# Editing a nanobody against a DUF1934 family protein

A lone arginine stood among the leucines, isoleucines and aromatic rings of this binding site, formed mostly by strands of a DUF1934 family protein from a Mollicutes bacterium. The binder was a 120-residue nanobody. All structures and binding effects here were computed, and none was measured.

Target: MSKIQINSILKTSNEVIKKEFMGIIIDNKIIYDEDKIKVTILLNKDQLKMKRETSDYCISFAFSNNCTSKCVYNVKKPNMVIYLNVETKCLIIDDNRIIIEYDLYQEKELIESVMFELMYEVIR

Starting nanobody: EVQLAESGGGLVEPGGSLRLSCAASGRLSGVLLRGWGRQAPGKQRELVATISNSDETGYVDSVKGRFTISRDNAKNTVYLQMNSLKPEDTAVYYCNAIRLRHLLNPEESWGQGTQVTVSS

Computed backbone of the complex, before any changes:
Amino acid sequence: MSKIQINSILKTSNEVIKKEFMGIIIDNKIIYDEDKIKVTILLNKDQLKMKRETSDYCISFAFSNNCTSKCVYNVKKPNMVIYLNVETKCLIIDDNRIIIEYDLYQEKELIESVMFELMYEVIR
Amino acid sequence: EVQLAESGGGLVEPGGSLRLSCAASGRLSGVLLRGWGRQAPGKQRELVATISNSDETGYVDSVKGRFTISRDNAKNTVYLQMNSLKPEDTAVYYCNAIRLRHLLNPEESWGQGTQVTVSS
């Protein structure tokens, strides 16, 4: 387990949001809090899974280059599941850097195109 | 913004039926008409019926078997058929919608509400 300093950049059609967090890395898992949201990122060779969870919901993404996958939005009370489609345009996992470009769909309707970059470095 | 307009409330005798409608307008991109909530006097608002984007439905125990939620995507409208109404169903009923966005939290919207009163 290592403590990390995280810098993220989120770009959408109308916004650029830069944030800094403190987190941890355990093997291939990155965990940090973004305000009230617990973010868990699992890194595999060619795939990235992300979970964003609060007391009210859990949103799960799976990214893999040139693939369409499901984003799963779980509402906790009452229990309800919403499925969205994610088209991964680009996934890069380098030493200490992650880049994800994707399109989010509800059925055939494009909701948003997103670029997400996360850089992290181990803290002594 | 999304605008939500409820209709179909009213006064009904016990055992009666009502059908609520909620029409969505405005910026509809990414909007899911998710369900119906209600708020009885002195109580917190609670979701009582839900419908997912794949038409899976959910109900709280107190209304299961009596209420039926449905959606017409072509009309951007969600319905609540309420049968075998009881005095304890008396509440303001609210339509609920979610606007889904990228990695940020979904935006939740509620309508202005329609009164349902069940009395003898």

Numbering is sequential along each chain, with no antibody scheme. Every edit was to the binder, and the starting design served as the first lead.

## CDR3 and the strand face

Trial 1 combined S54F+L100Y+L103Y+N105W. In CDR2, S54 had no stable contact. In CDR3, L100 touched target Y73 and L84, L103 nestled among target M50, R52, F61, Y102 and F116, and N105 hydrogen-bonded to target Y57. Against the current lead, predicted binding was judged far worse. No reliable pose emerged. The added rings may have overcrowded the interface, though none could be blamed individually.

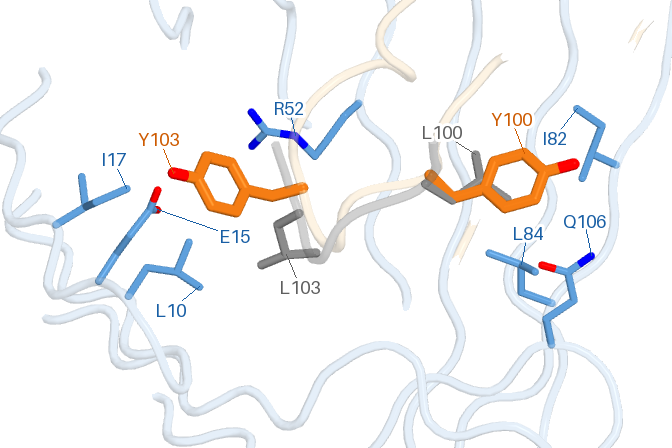
L103Y and L100Y with target L10, R52, I82 and L84; in close-ups, old side chains are gray, new ones orange and target residues blue. These views use one predicted model apiece and draw its polar contacts as dashes; the text follows the consensus of the predictions, so the two can differ.

Trial 2 made R34F in CDR1, where the arginine lay against target M80. The prediction placed it above the current lead, and it was kept. F34 made no lasting target contact, but binder L32 gained target Y73 and L84, and binder L33 gained target I82. The benefit was probably indirect, through a resettled CDR1.

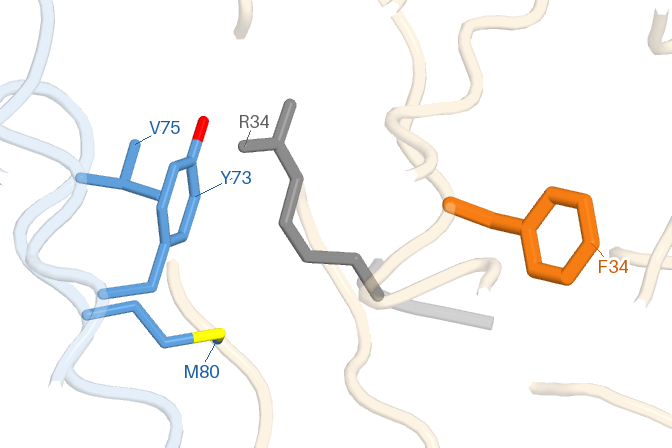
R34F with target Y73, V75 and M80.

Trial 3 made P106Q in CDR3, where proline rested on target Y57, I59 and Y73. Modelling suggested poorer binding. Glutamine hydrogen-bonded to both tyrosines but lost I59. Those bonds apparently did not repay the loss of proline's nonpolar contact or rigidity.

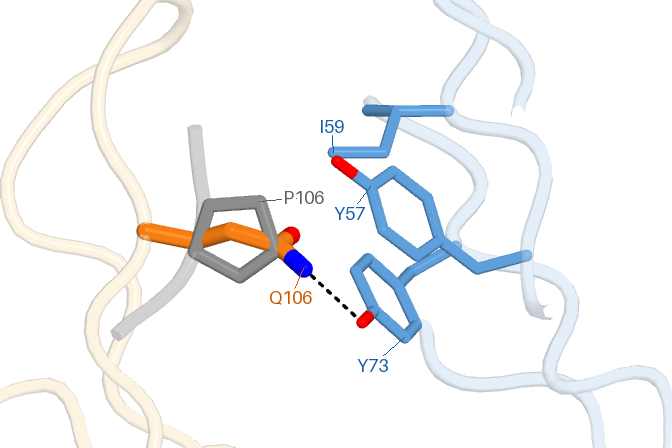
P106Q with target Y57, I59 and Y73.

## CDR1, CDR2 and the edges of the site

Trial 4 paired G30H+Y59F. G30 in CDR1 grazed target Q106 and I111, and Y59 in CDR2 grazed target P78. Predicted binding was judged about equivalent, so the lead stayed. H30 leaned on I111 and F59 remained peripheral, while binder S29 lost its hydrogen bond to target E109. Gain and loss may have cancelled.

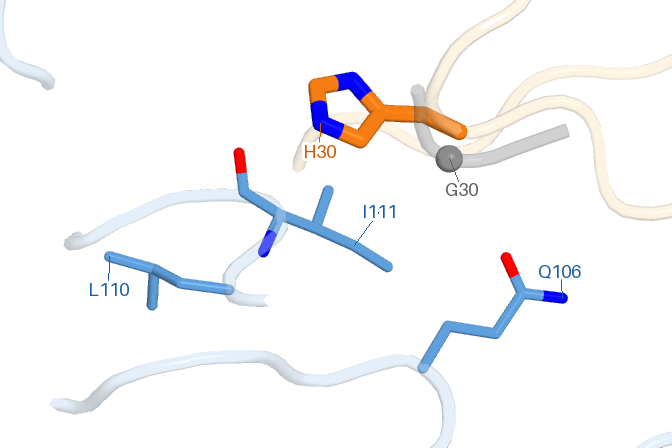
G30H with target Q106, L110 and I111.

Trial 5 made T50V in CDR2, where threonine touched target P78. The computed ranking put it above the current lead, which it replaced. Valine touched both P78 and target M80. Swapping a hydroxyl for a methyl plausibly suited this nonpolar patch.

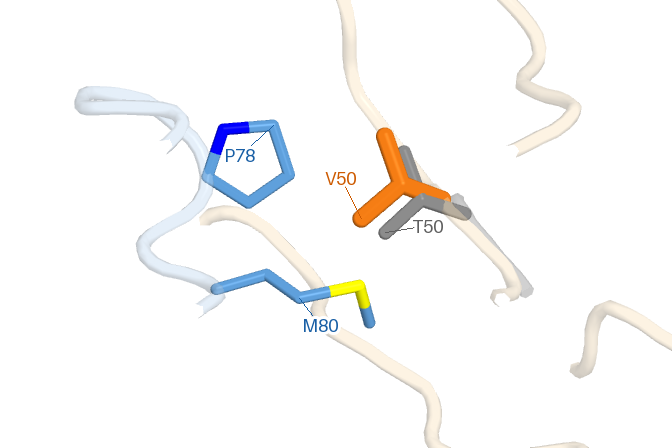
T50V with target P78 and M80.

## The CDR loops across the site

Trial 6 combined V31L+G58Y+R101N+P106M. V31's backbone hydrogen-bonded to target Q106, G58 skimmed target P78 through M80, R101 formed a salt bridge with target E15, and P106 lay on target Y57, I59 and Y73. The model suggested poorer binding. The pose shifted: L31 kept its bond and Y58 reached P78, but N101 lost the salt bridge and M106 lost I59. Either loss may have contributed.

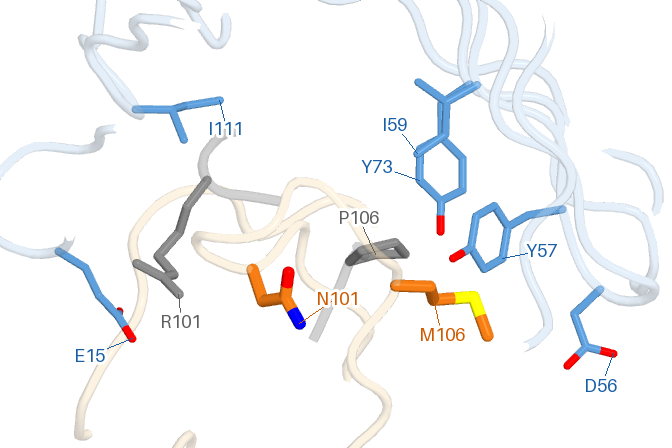
P106M and R101N with target E15, Y57, I59 and Y73.

Trial 7 made L103E. The leucine sat among target L10, M50, F61, Y102 and F116, with backbone hydrogen bonds to target R52 and Y102. Its predicted binding was judged worse than the current lead's. Glutamate touched only target I17. Burying a carboxylate in that hydrophobic pocket was probably too costly, even with an arginine nearby.

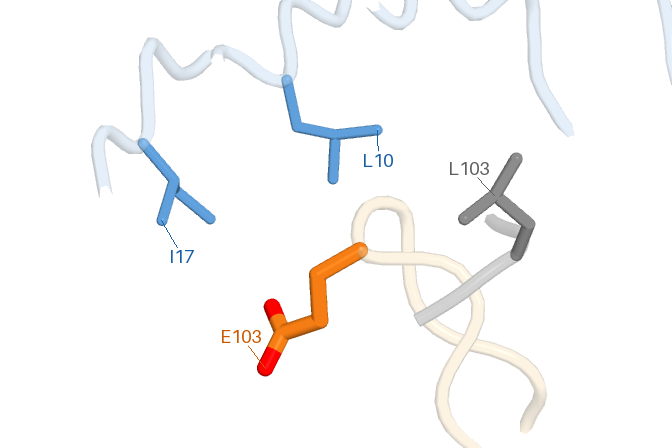
L103E with target L10 and I17, the old binder superimposed on the new pose.

Trial 8 made L32N in CDR1, where leucine contacted target Y73 and L84. The prediction placed it below the current lead. Asparagine instead touched target I82 and hydrogen-bonded to target Q106, apparently a poor exchange for covering two hydrophobic side chains.

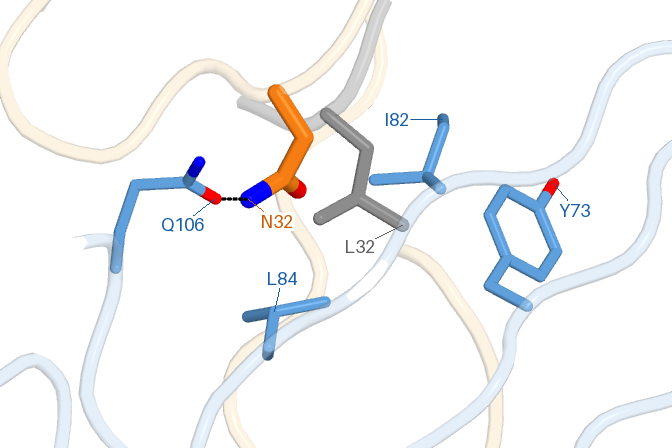
L32N with target Y73, I82, L84 and Q106.

Trial 9 combined V50I+S52Y+R101N+H102Y. V50 touched target P78 and M80, S52 touched target I82, R101 paired with target E15, and H102 lay on target L10 and V114. Modelling suggested far poorer binding. In a shifted pose, I50 only brushed M80, Y52 met target Q106, N101 lost the salt bridge, and Y102 moved to target E15 and I17. The extra bulk may have displaced the binder.

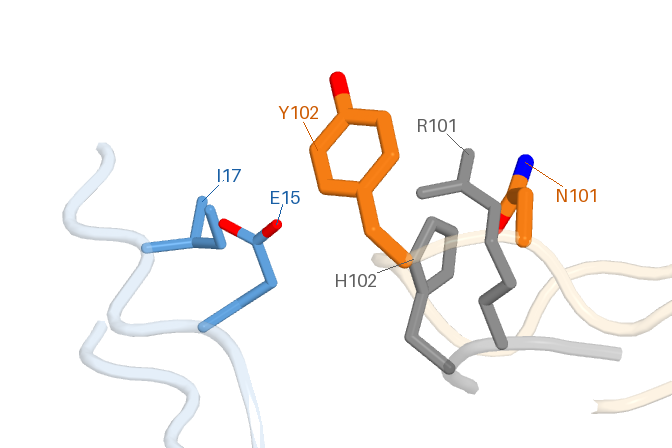
H102Y and R101N with target E15 and I17, the old binder overlaid on the new pose.

## CDR3 and the hydrophobic pocket

Trial 10 paired L100A+N105D. L100 made only glancing contacts, including target L84, L104 and I111, while N105 hydrogen-bonded to target R52. Predicted binding was judged better, and both edits were carried forward. A100 stayed marginal and D105 touched target I37. Binder H102 gained a backbone hydrogen bond to target Y102, and binder L103 traded target M50 for target C71 and L104, although binder R101's salt bridge lapsed. CDR3 seemed to have reseated, but neither edit was tested alone.

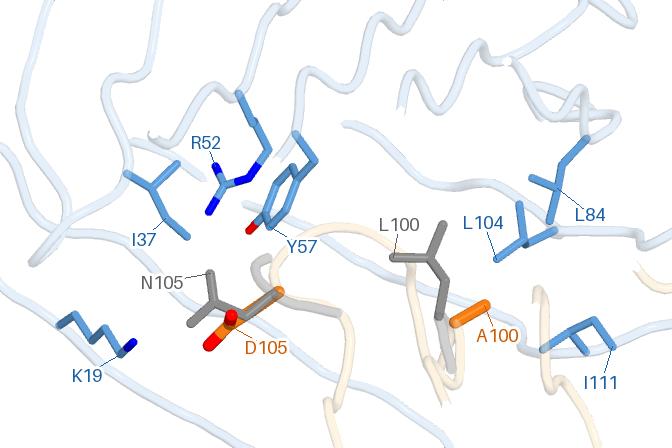
L100A and N105D with target I37, R52, L84, L104 and I111.

Trial 11 combined R27K+L32H+L33Y+L104Y. R27 grazed target N14, L32 touched target Y73 and L84, L33 touched target I82, and binder L104 lay against target L10, R52 and F61. The computed ranking put it far below the current lead. K27 had no persistent contact and Y33 spread over more surface, but H32 lost L84 and Y104 exchanged F61 for target F116. The rings perhaps fitted less well than the leucines.

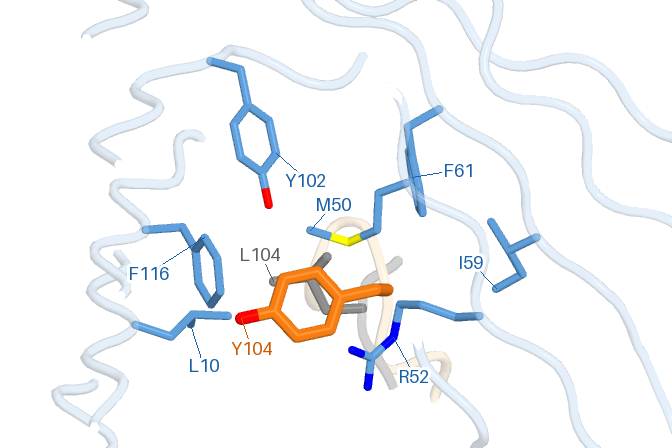
L104Y with target L10, R52, F61 and F116.

## CDR1 and CDR2 along the rim

Trial 12 paired G30F+E56D. G30 lightly touched target Q106 and I111, and E56 in CDR2 skimmed target M80 and V81. The model suggested poorer binding. F30 rested on I111 and D56 stayed marginal, while binder D105 lost target I37 and binder R101 paired with target E112. These contacts did not clearly explain the decline.

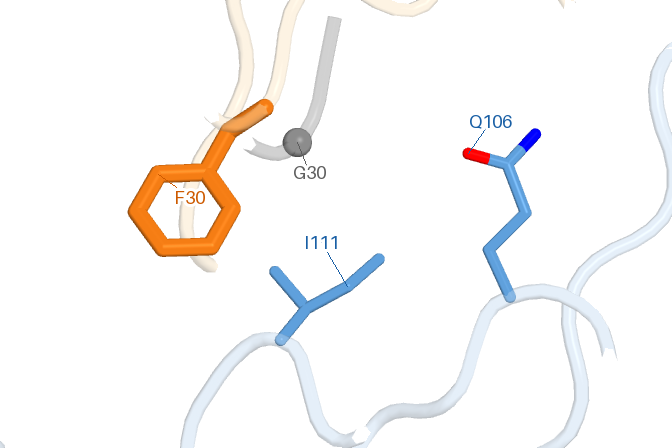
G30F with target Q106 and I111.

Trial 13 made R27N in CDR1, where arginine only brushed target N14. Against the current lead, predicted binding was judged worse. N27 had no stable contact. Binder R101 regained target E15, but the contacts that binder H102 and L103 had acquired in trial 10 disappeared, hinting at an indirect effect on CDR3.

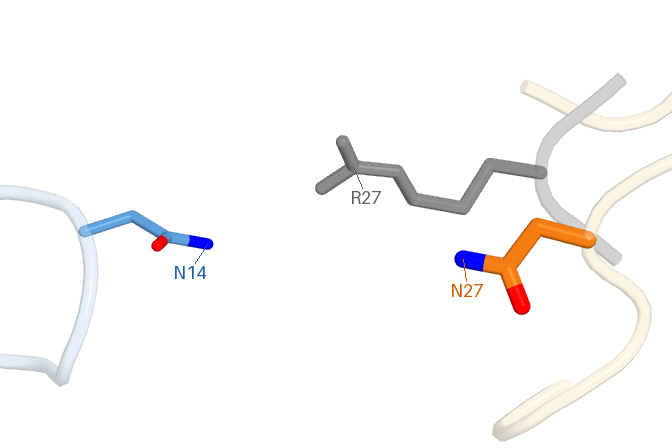
R27N with target N14.

Trial 14 combined S29H+V50T+S52D+G58A. S29 grazed target E109, V50 touched target P78 and M80, S52 touched target I82, and G58 skimmed target P78 through M80. The prediction placed it above the current lead, and all four edits were kept. H29 lay against target E109 and I111, hydrogen-bonding to E109 and the backbone of target L110 and I111. The restored T50 held valine's contacts, D52 added M80, and A58 settled on P78 and M80. Histidine's network was a plausible contributor, though no variant isolated it.

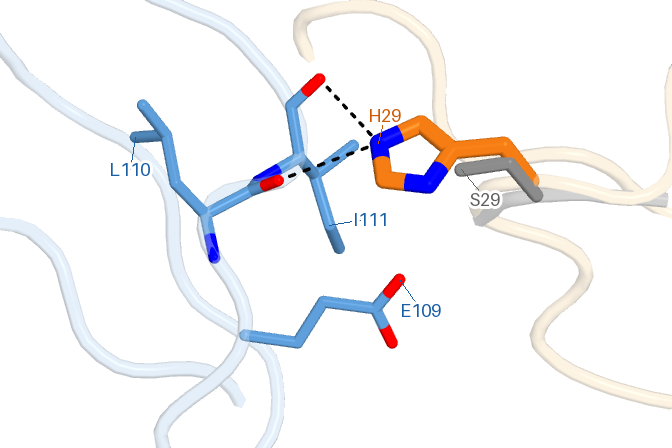
S29H with target E109, L110 and I111.

## Where CDR1 meets CDR3

Trial 15 combined L32T+I98Y+A100V+P106V. L32 touched target Y73 and L84, I98 touched target Y73, A100 touched target I111, and P106 touched target Y57 and I59. Modelling suggested far poorer binding. T32 moved to target I82, V100 took over Y73 and L84, Y98 stayed on Y73, and V106 lost I59. Binder L103 also lost L84, suggesting disturbed hydrophobic packing.

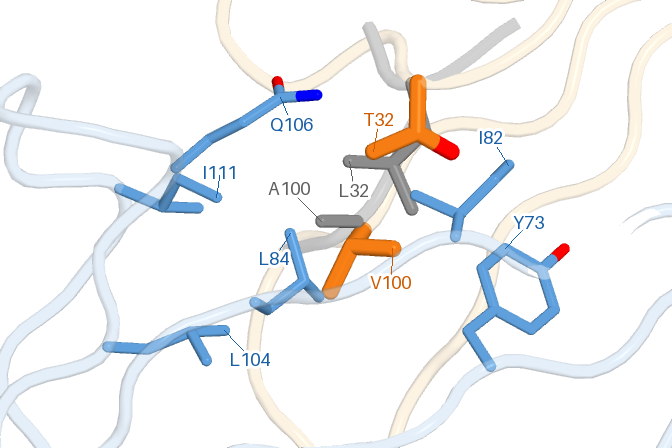
L32T and A100V with target Y73, I82, L84 and I111.

Trial 16 combined L33V+Y59F+H102Y+P106H. L33 touched target I82, Y59 grazed target P78, H102 met target L10, V114 and Y102, and P106 touched target Y57 and I59. Its predicted binding was judged far worse. V33 added target M80 and F59 changed little. The new tyrosine lost V114 and the backbone bond to target Y102, while H106 gave up I59 for a hydrogen bond to target Y73. Larger rings may have unseated CDR3.

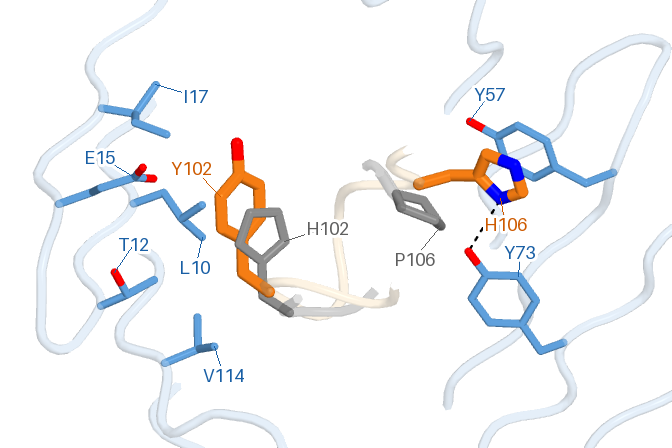
H102Y and P106H with target L10, I17, Y57, Y73 and V114.

## What this target wants

The best design came from trial 14 and carried S29H+R34F+S52D+G58A+L100A+N105D. It was predicted to bind far better than the start, with a confidently modelled interface.

Final nanobody: EVQLAESGGGLVEPGGSLRLSCAASGRLHGVLLFGWGRQAPGKQRELVATIDNSDETAYVDSVKGRFTISRDNAKNTVYLQMNSLKPEDTAVYYCNAIRARHLLDPEESWGQGTQVTVSS

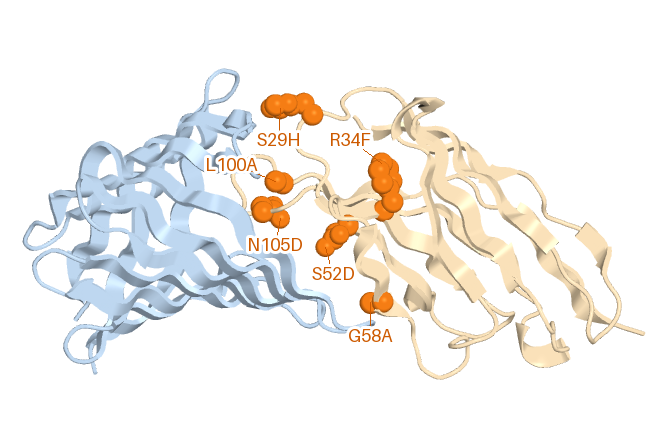
The final complex, target pale blue and binder pale orange, with side chains that differ from the start as orange spheres.

The predictions favored a hydrophobic core of binder leucines: L103 and L104 around target F61, L32 on target Y73 and L84, and L33 on target I82. Binder P106 covered target Y57 and I59, and every replacement tried lost I59. Compact side chains at binder 50 and 58 suited target P78 and M80.

Around that core, the favored design placed binder H29 at target E109, R101 at target E15, and H102 on target L10 and V114. Binder F34 and R27 seemed to help indirectly, and A100 and D105 were supported only as a pair.

The predictions argued against a charge at binder 103, polar replacements at 32 or 106, and asparagine at 27. Every combination that put a new aromatic ring in CDR3 fared far worse, although none isolated that change. Extra hydrogen bonds did not appear to compensate for lost hydrophobic packing.